The target is the sporulation protein YabP from Oscillospiraceae, a family of bacteria; the chain used here may be one domain of it. The binder is a small protein of 86 residues. Everything below about structure or binding comes from computed prediction; nothing has been measured at the bench.

Target: MGTEHSAILENRERLQLSGVTAIDSFDDRAVVLYTNCGQLTILGRQLHMQQISVETGDVIVEGEVQAMRYSDRSRTAPDGLLGRLLR
Starting design: SRTLTIDVRKDPESNRWEFTVRLGDKEVVFVVDRDGNRFRIRAADARDEALFEAAQLLIAALLQSARQLGKELKPGDYRVELRVRQ

The predicted pose of the binder on its target:
Amino acid sequence: MGTEHSAILENRERLQLSGVTAIDSFDDRAVVLYTNCGQLTILGRQLHMQQISVETGDVIVEGEVQAMRYSDRSRTAPDGLLGRLLR
Amino acid sequence: SRTLTIDVRKDPESNRWEFTVRLGDKEVVFVVDRDGNRFRIRAADARDEALFEAAQLLIAALLQSARQLGKELKPGDYRVELRVRQ
């Protein structure tokens, strides 16, 4: 069974995530990761992953959070360009 | 608990790392590319879902830790003990 997912944002500065299954990519402007509820894109400034707990899938993202967006993409989804071509 | 081994290799002519992660007789290879300030982690084989998830998060943690110190993750062999529960 999959683990549930939660996201708790405090003061637009500290985002506590559970149910994280993978980190796709990251820099100080964007963190893209996968959860039990889909892909999560976090946009902001001075972002960093303060804590990554491998055993529990808990991740804390700190910085200035500007946007959060979920999508239904999975880790095995086609390349975005290729996926667009296969309409 | 179990011990993961991670062999980190860096192409000296590119911004590409290759991580080979082993647990017992299982192995997964990841490629990490750096484009400017951005890291992207891609797996070559994701057949062992449990090993993949633990290994992927660990690689992200290693890269983030080096970045916070203003350093590049050095090539070499790393050993990490994990408590793996069902």
């Amino acid at each position: 069974m999959g683990t549930e997912h939660s996201a708790i944002l405090e003061n637009r500065e500290r985002l506590q995530l559970s149910g994280v299954t993978a980190i796709d990519s990251f820099d100080d402007r964007a963190v893209v990761l996968y959860t039990n509820c889909g892909q999560l894109t976090i946009l902001g400034r001075q972002l960093h992953m303060q804590q990554i707990s491998v055993e529990t899938g808990d991740v804390i993202v700190e910085g200035e959070v500007q946007a959060m967006r979920y999508s239904d993409r999975s880790r095995t989804a086609p390349d975005g360009l290729l996926g667009r071509l296969l309409r | 608990s179990r011990t993961l081994t991670i062999d980190v290799r860096k192409d000296p002519e590119s911004n590409r790392w290759e991580f080979t992660v082993r647990l017992g007789d299982k192995e997964v290879v990841f490629v990490v590319d750096r484009d400017g300030n951005r890291f992207r982690i891609r797996a070559a084989d994701a057949r062992d879902e449990a090993l993949f998830e633990a290994a992927q998060l660990l690689i992200a943690a290693l890269l983030q830790s080096a970045r916070q110190l203003g350093k590049e993750l050095k090539p070499g062999d790393y050993r990490v003990e994990l408590r793996v529960r069902q």

The chemical problem is a mixed surface. On the target, the strand running through A22, I23, D24, S25, F26 and D27 alternates greasy and acidic side chains and offers backbone groups that want hydrogen-bond partners. Beside it lie the greasy side chains of I52 and V54, with M49 close by and the positive charge of R75 at one edge. A binder has to cover the greasy parts, answer the charges and satisfy the exposed backbone, all at once.

The starting design splits this work between two elements. Its strand 4 lies along the target strand: F39 and I41 pair backbone to backbone with the target's F26 and D24, while R38 and R40 form salt bridges with D27 and D24. Its helix 1 covers the rest, with Q56, L57, L58, A60, A61 and Q64 facing the target's A22, I23, F26, M49, I52 and V54. F52 and E53 meet R75, and R67 rests against D27. This is the first running best.

The first change is R38S, on strand 4 of the binder. R38 is busy: it forms a salt bridge with the target's D27, hydrogen-bonds to S25 and to the backbone of A30, and lies against S25, F26, D27 and A30. The design is a far poorer predicted binder than the running best, which stays as it is. With S38 the model no longer settles on a trustworthy placement, so there are no new contacts to read. The likely reason is that serine is short and uncharged, and cannot replace arginine's reach or its charge opposite D27.

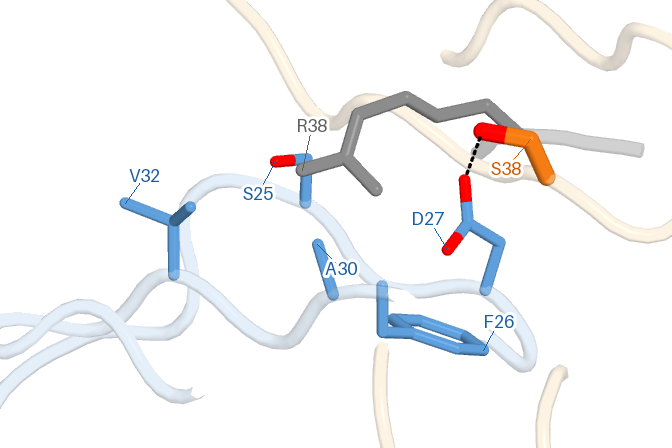
Close-up of R38S, with the old side chain in gray, the new one in orange and the target's S25, F26, D27, A30 and V32 in blue. Dashes in these pictures mark polar contacts in a single prediction; a bond that most other predictions lack is treated as absent in the text.

The next design carries A61M, in the middle of helix 1. A61 is a small residue resting against the target's I52. The change is predicted to diminish binding, and the running best is kept. M61 still touches I52, and the binder's L63 now reaches F26, yet the prediction falls. Perhaps the added greasy length finds no new partner of its own at position 61; the contacts do not settle it.

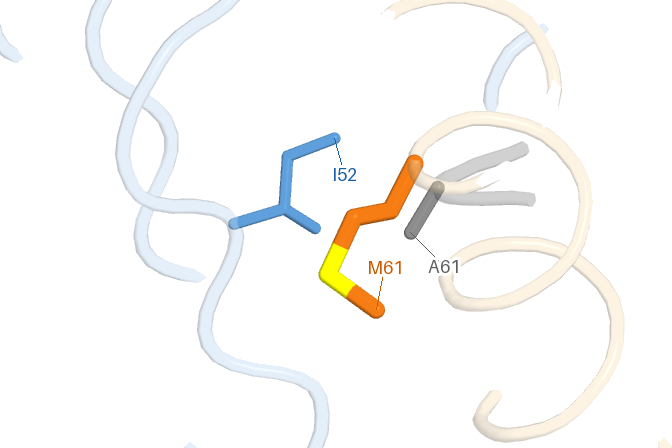
Close-up of A61M, with the target's I52.

One position earlier on the helix, the change is A60S. A60 sits against the target's I23, a greasy contact made by a very small side chain. This design is a much poorer predicted binder than the running best, and A60 stays. The complex loses its confident placement, so S60 has no reliable contacts to describe. Serine adds only a hydroxyl, but a polar group facing I23 may be unwelcome. That is a tentative reading of a large effect.

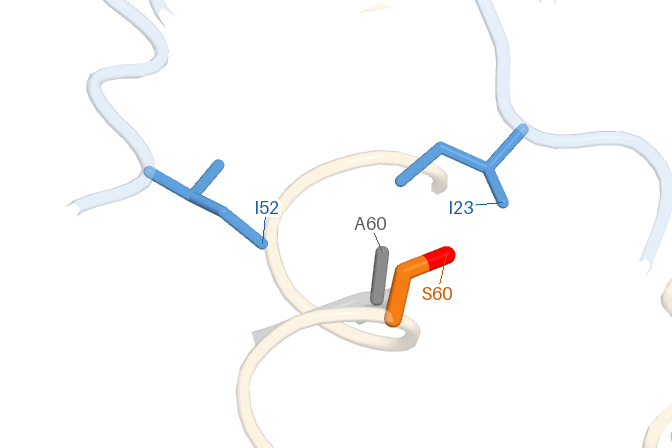
Close-up of A60S, with the target's I23 and I52.

Further along helix 1, the change is Q64K. Q64 is neutral and polar, and lies over the target's F26 and M49. Against the running best, the lysine design is predicted to diminish binding severely, and it is set aside. No dependable placement emerges for K64. A positive charge may simply suit this patch badly, though without a pose the contacts cannot show why.

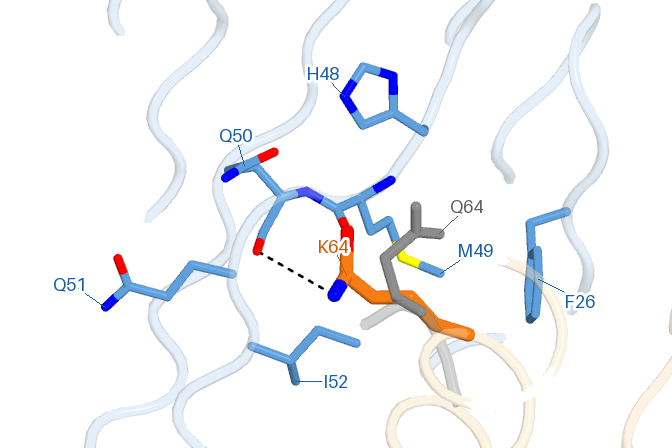
Close-up of Q64K, with the target's F26, H48, M49, Q50, Q51 and I52.

Two helix changes now come together, L58N/R67F. In the running best, L58 covers the target's V54, and R67 rests on D27, where its positive charge faces a negative one. The pair makes a poorer predicted binder, and neither change is carried forward. Neither new residue is placed with confidence. The pair swaps a greasy contact for a polar side chain and a charged one for a neutral ring, and either loss could matter; this design cannot say which does.

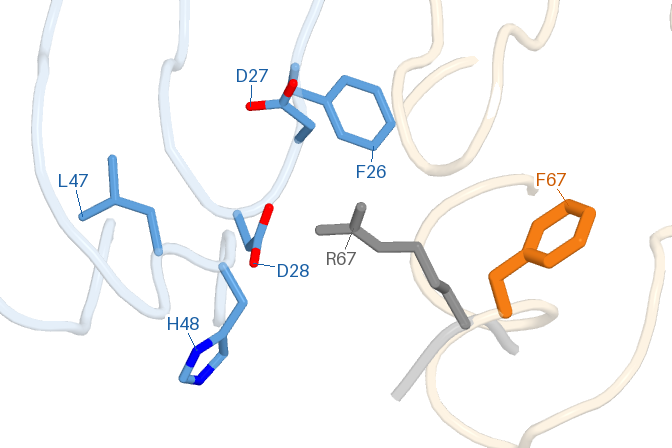
Close-up of R67F, with the target's F26, D27, D28, L47 and H48.

The next change, V84L, is in a loop near the end of the binder. V84 has no steady contact with the target. The design is a better predicted binder than the running best and replaces it, so L84 is carried forward. L84 does not touch the target steadily either. Instead the whole pose shifts, and the binder's L82 comes to rest on V54. The larger side chain may favor the new pose indirectly, but the contacts give no direct explanation.

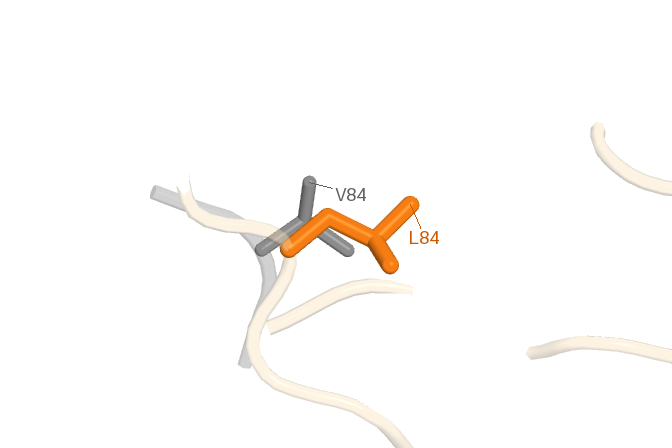
Close-up of V84L, with the old binder laid onto the new pose; no target residue is close enough to be drawn.

Position 64 comes up again, this time as Q64E, on top of V84L. Q64 still lies over F26 and M49 of the target. The change is predicted to boost binding, and E64 joins L84 in the running best. E64 keeps the contacts with F26 and M49, adds H48, and hydrogen-bonds to the backbone of M49. The neighboring Q68 also gains a hydrogen bond to that backbone, while R67 lets go of D27. The new polar bonds at the target's M49 are the likely gain. Together with the lysine result, they suggest that the sign of the charge matters here.

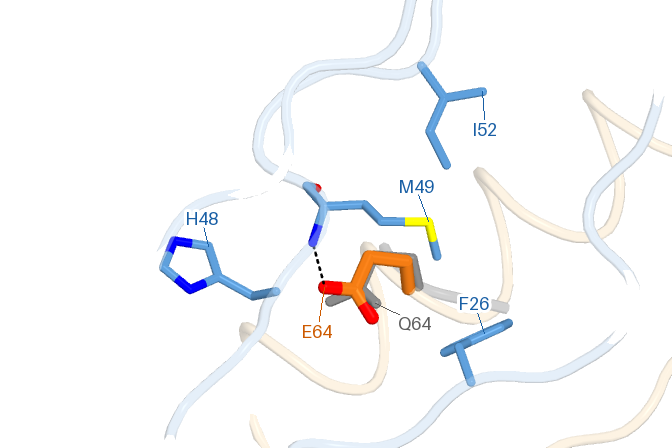
Close-up of Q64E, with the target's F26, H48, M49 and I52.

The following design changes two neighbors on helix 1, Q56M/L57M. Q56 lies on the target's A22 and I23 and hydrogen-bonds to the backbone of I23; L57 fills the greasy stretch formed by T21, A22, I23, I52 and V54. The double change is a poorer predicted binder than the running best, which stands. M57 covers much the same ground and also reaches V20, and the binder's L82 now touches E55. M56, however, keeps only A22 and loses the hydrogen bond. That loss is a plausible cause, since methionine's side chain is a poor stand-in for an amide, but the two changes are not separated here.

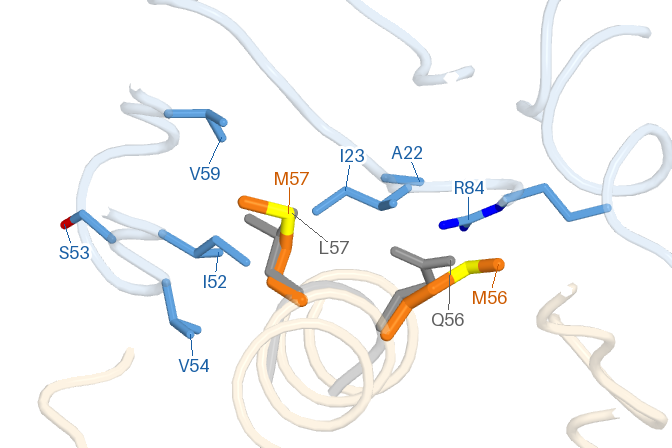
Close-up of Q56M/L57M, with the target's A22, I23, I52, S53, V54, V59 and R84.

L58A trims the leucine that covers the target's V54. Compared with the running best, this design is predicted to bind less well, and L58 remains. A58 only just reaches V54. Alanine is much smaller, so the likeliest reason is lost greasy cover.

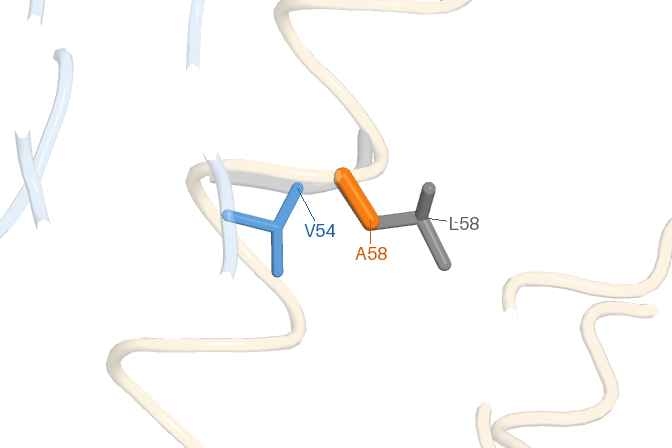
Close-up of L58A, with the target's V54.

At position 61 the change is now A61V, where the alanine rests on the target's I52. The valine design is a poorer predicted binder, and A61 is retained. V61 touches I52 just as the alanine does. As with methionine, extra greasy bulk brings no new partner at this position, which may be why it does not help; the contact list itself barely changes.

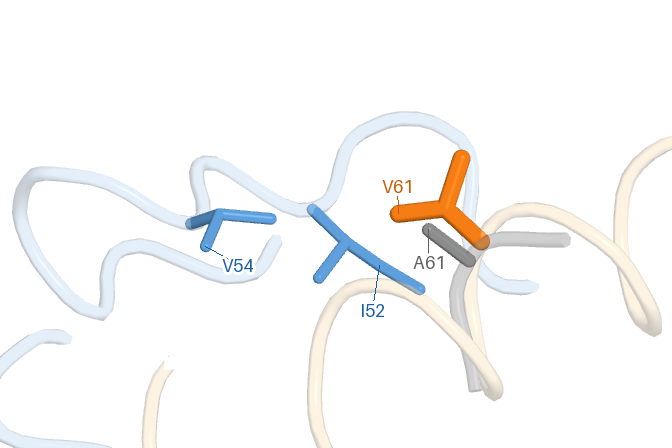
Close-up of A61V, with the target's I52 and V54.

Next is Q56K, made alone. Q56 still lies on A22 and I23 and holds the backbone of I23 through its side chain. The change is predicted to diminish binding by a wide margin, and the running best is unchanged. The model finds no placement worth trusting for K56. Lysine brings a positive charge to a part of the interface that already has the target's R75 nearby, and that repulsion may contribute.

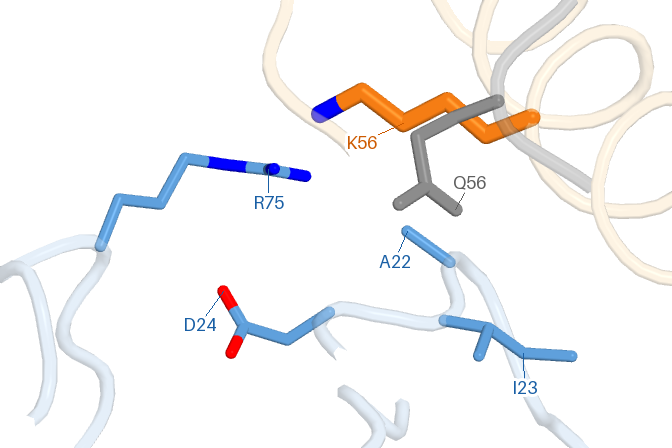
Close-up of Q56K, with the target's A22, I23, D24 and R75.

Strand 4 returns with R38E. R38 still pairs with D27, hydrogen-bonds to S25 and to the backbones of S25 and A30, and lies along S25, F26, D27 and A30. Reversing its charge gives a far poorer predicted binder, and R38 stays in the running best. E38 remains against S25 and D27, but the salt bridge and hydrogen bonds are gone. The probable reason is plain: two negative side chains, E38 and the target's D27, now face each other.

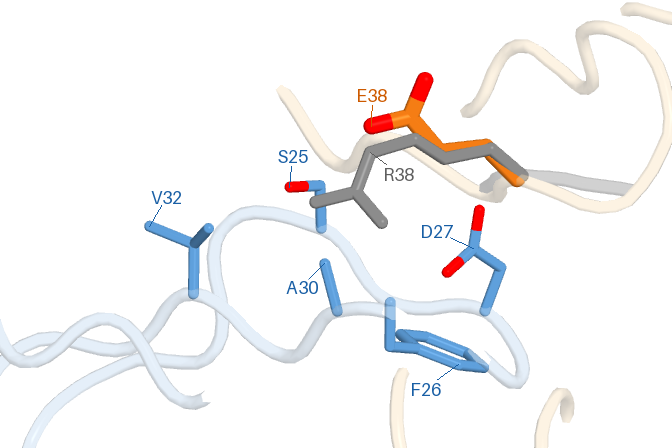
Close-up of R38E, with the target's S25, F26, D27, A30 and V32.

Back on the helix, L58E puts a negative charge where leucine covers the target's V54. This design comes out level with the running best, so L58 is kept. E58 still lies on V54. The carbon portion of glutamate's side chain may give enough cover to make up for its charged end.

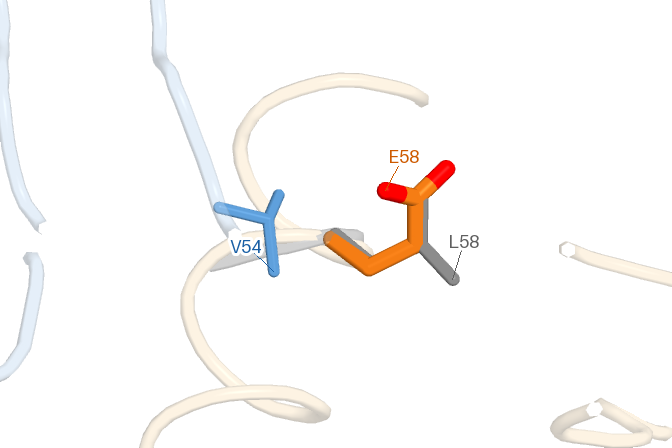
Close-up of L58E, with the target's V54.

Q56L replaces the helix glutamine with a greasy residue of similar size. Q56 touches A22 and I23 and hydrogen-bonds to the backbone of I23. The leucine design is a poorer predicted binder than the running best, and it goes no further. L56 keeps A22 but loses I23 and the hydrogen bond, and elsewhere the binder's E49 gives up its salt bridge with R75. Leucine cannot make the polar bond, which is the likeliest part of the cost.

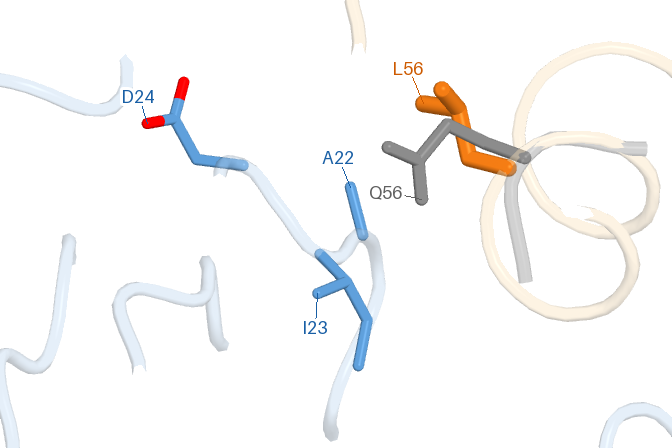
Close-up of Q56L, with the target's A22, I23 and D24.

Two helix changes are paired in Q56N/A61Q. In the running best, Q56 holds A22 and I23 with its hydrogen bond to the backbone of I23, and A61 rests on I52. The pair is a far better predicted binder, and both changes are carried forward alongside L84 and E64. N56 keeps every contact that Q56 had, hydrogen bond included. Q61 still lies on I52 and adds a hydrogen bond to its backbone. That new bond is the most visible difference, so it is a reasonable suspect, but neither change is tried alone and the credit stays shared.

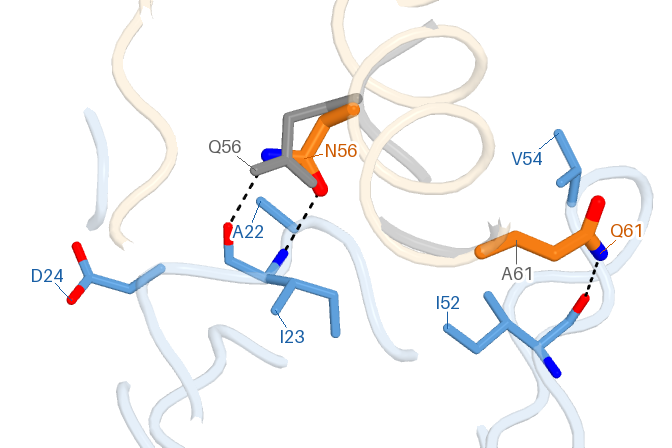
Close-up of Q56N/A61Q, with the target's A22, I23, D24, I52 and V54.

The next design makes two loop changes, A44I/R83K. A44 has no steady contact with the target, while R83 hydrogen-bonds to E55 through its own backbone. The pair matches the running best without passing it, and neither change is adopted. I44 makes only a marginal contact with R84, and K83 keeps the same backbone bond to E55. Since that bond does not depend on the side chain, an even result is unsurprising.

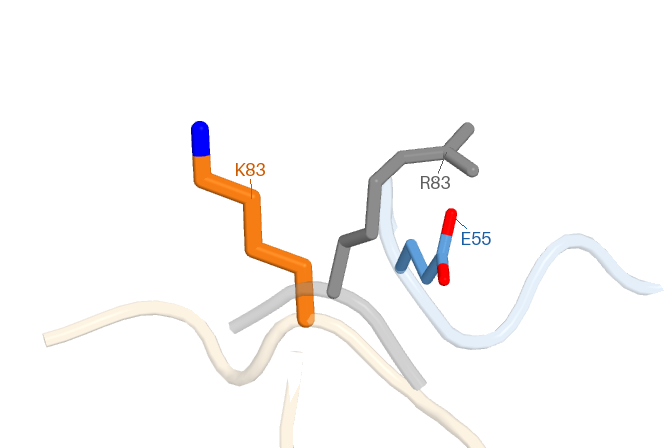
Close-up of R83K, with the target's E55.

The overall best is therefore the design carrying V84L, Q64E, Q56N and A61Q, predicted to bind far better than the starting design, with a confidently placed interface.

Final design: SRTLTIDVRKDPESNRWEFTVRLGDKEVVFVVDRDGNRFRIRAADARDEALFEAANLLIAQLLESARQLGKELKPGDYRVELRLRQ

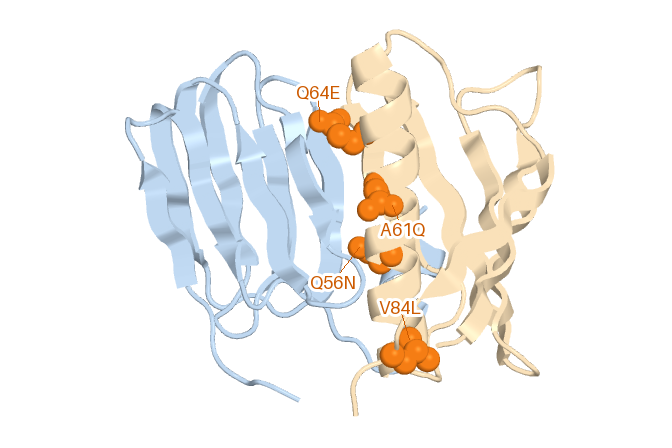
The whole final complex, with the target in pale blue, the binder in pale orange and the side chains that differ from the start as orange spheres.

What does this target want from a binder? On the strand side, the predictions favor a positive, long-reaching residue at 38: both serine and glutamate there do far worse, and arginine answers D27 while hydrogen-bonding nearby. R40 opposite D24 follows the same logic, and F39 and I41 hold the strand pairing through their backbones, though none of these three is tested.

On the helix, position 56 favors a neutral polar side chain that can bond to the backbone of I23. Leucine and lysine fall short there, and methionine does so alongside a second change; asparagine keeps the bond in a pair that does far better. Position 61 tolerates greasy bulk poorly, while glutamine, in that same pair, reaches the backbone of I52. Position 64 favors glutamate over glutamine, and lysine is best avoided. Position 60 is best left as alanine, since even serine is costly. Position 58 needs enough side chain to cover V54: leucine and glutamate serve equally, and alanine is too small. L57 covers the greasy center, and its only replacement comes in a pair, so its own weight is unknown.

The broader lesson is that greasy cover alone does not satisfy this surface. The predictions favor polar side chains that bond to the target's exposed backbone while still covering its greasy residues, with positive charge kept for D24 and D27. The gain from V84L is a reminder that a residue with no steady contact can still matter, for reasons the contacts do not reveal.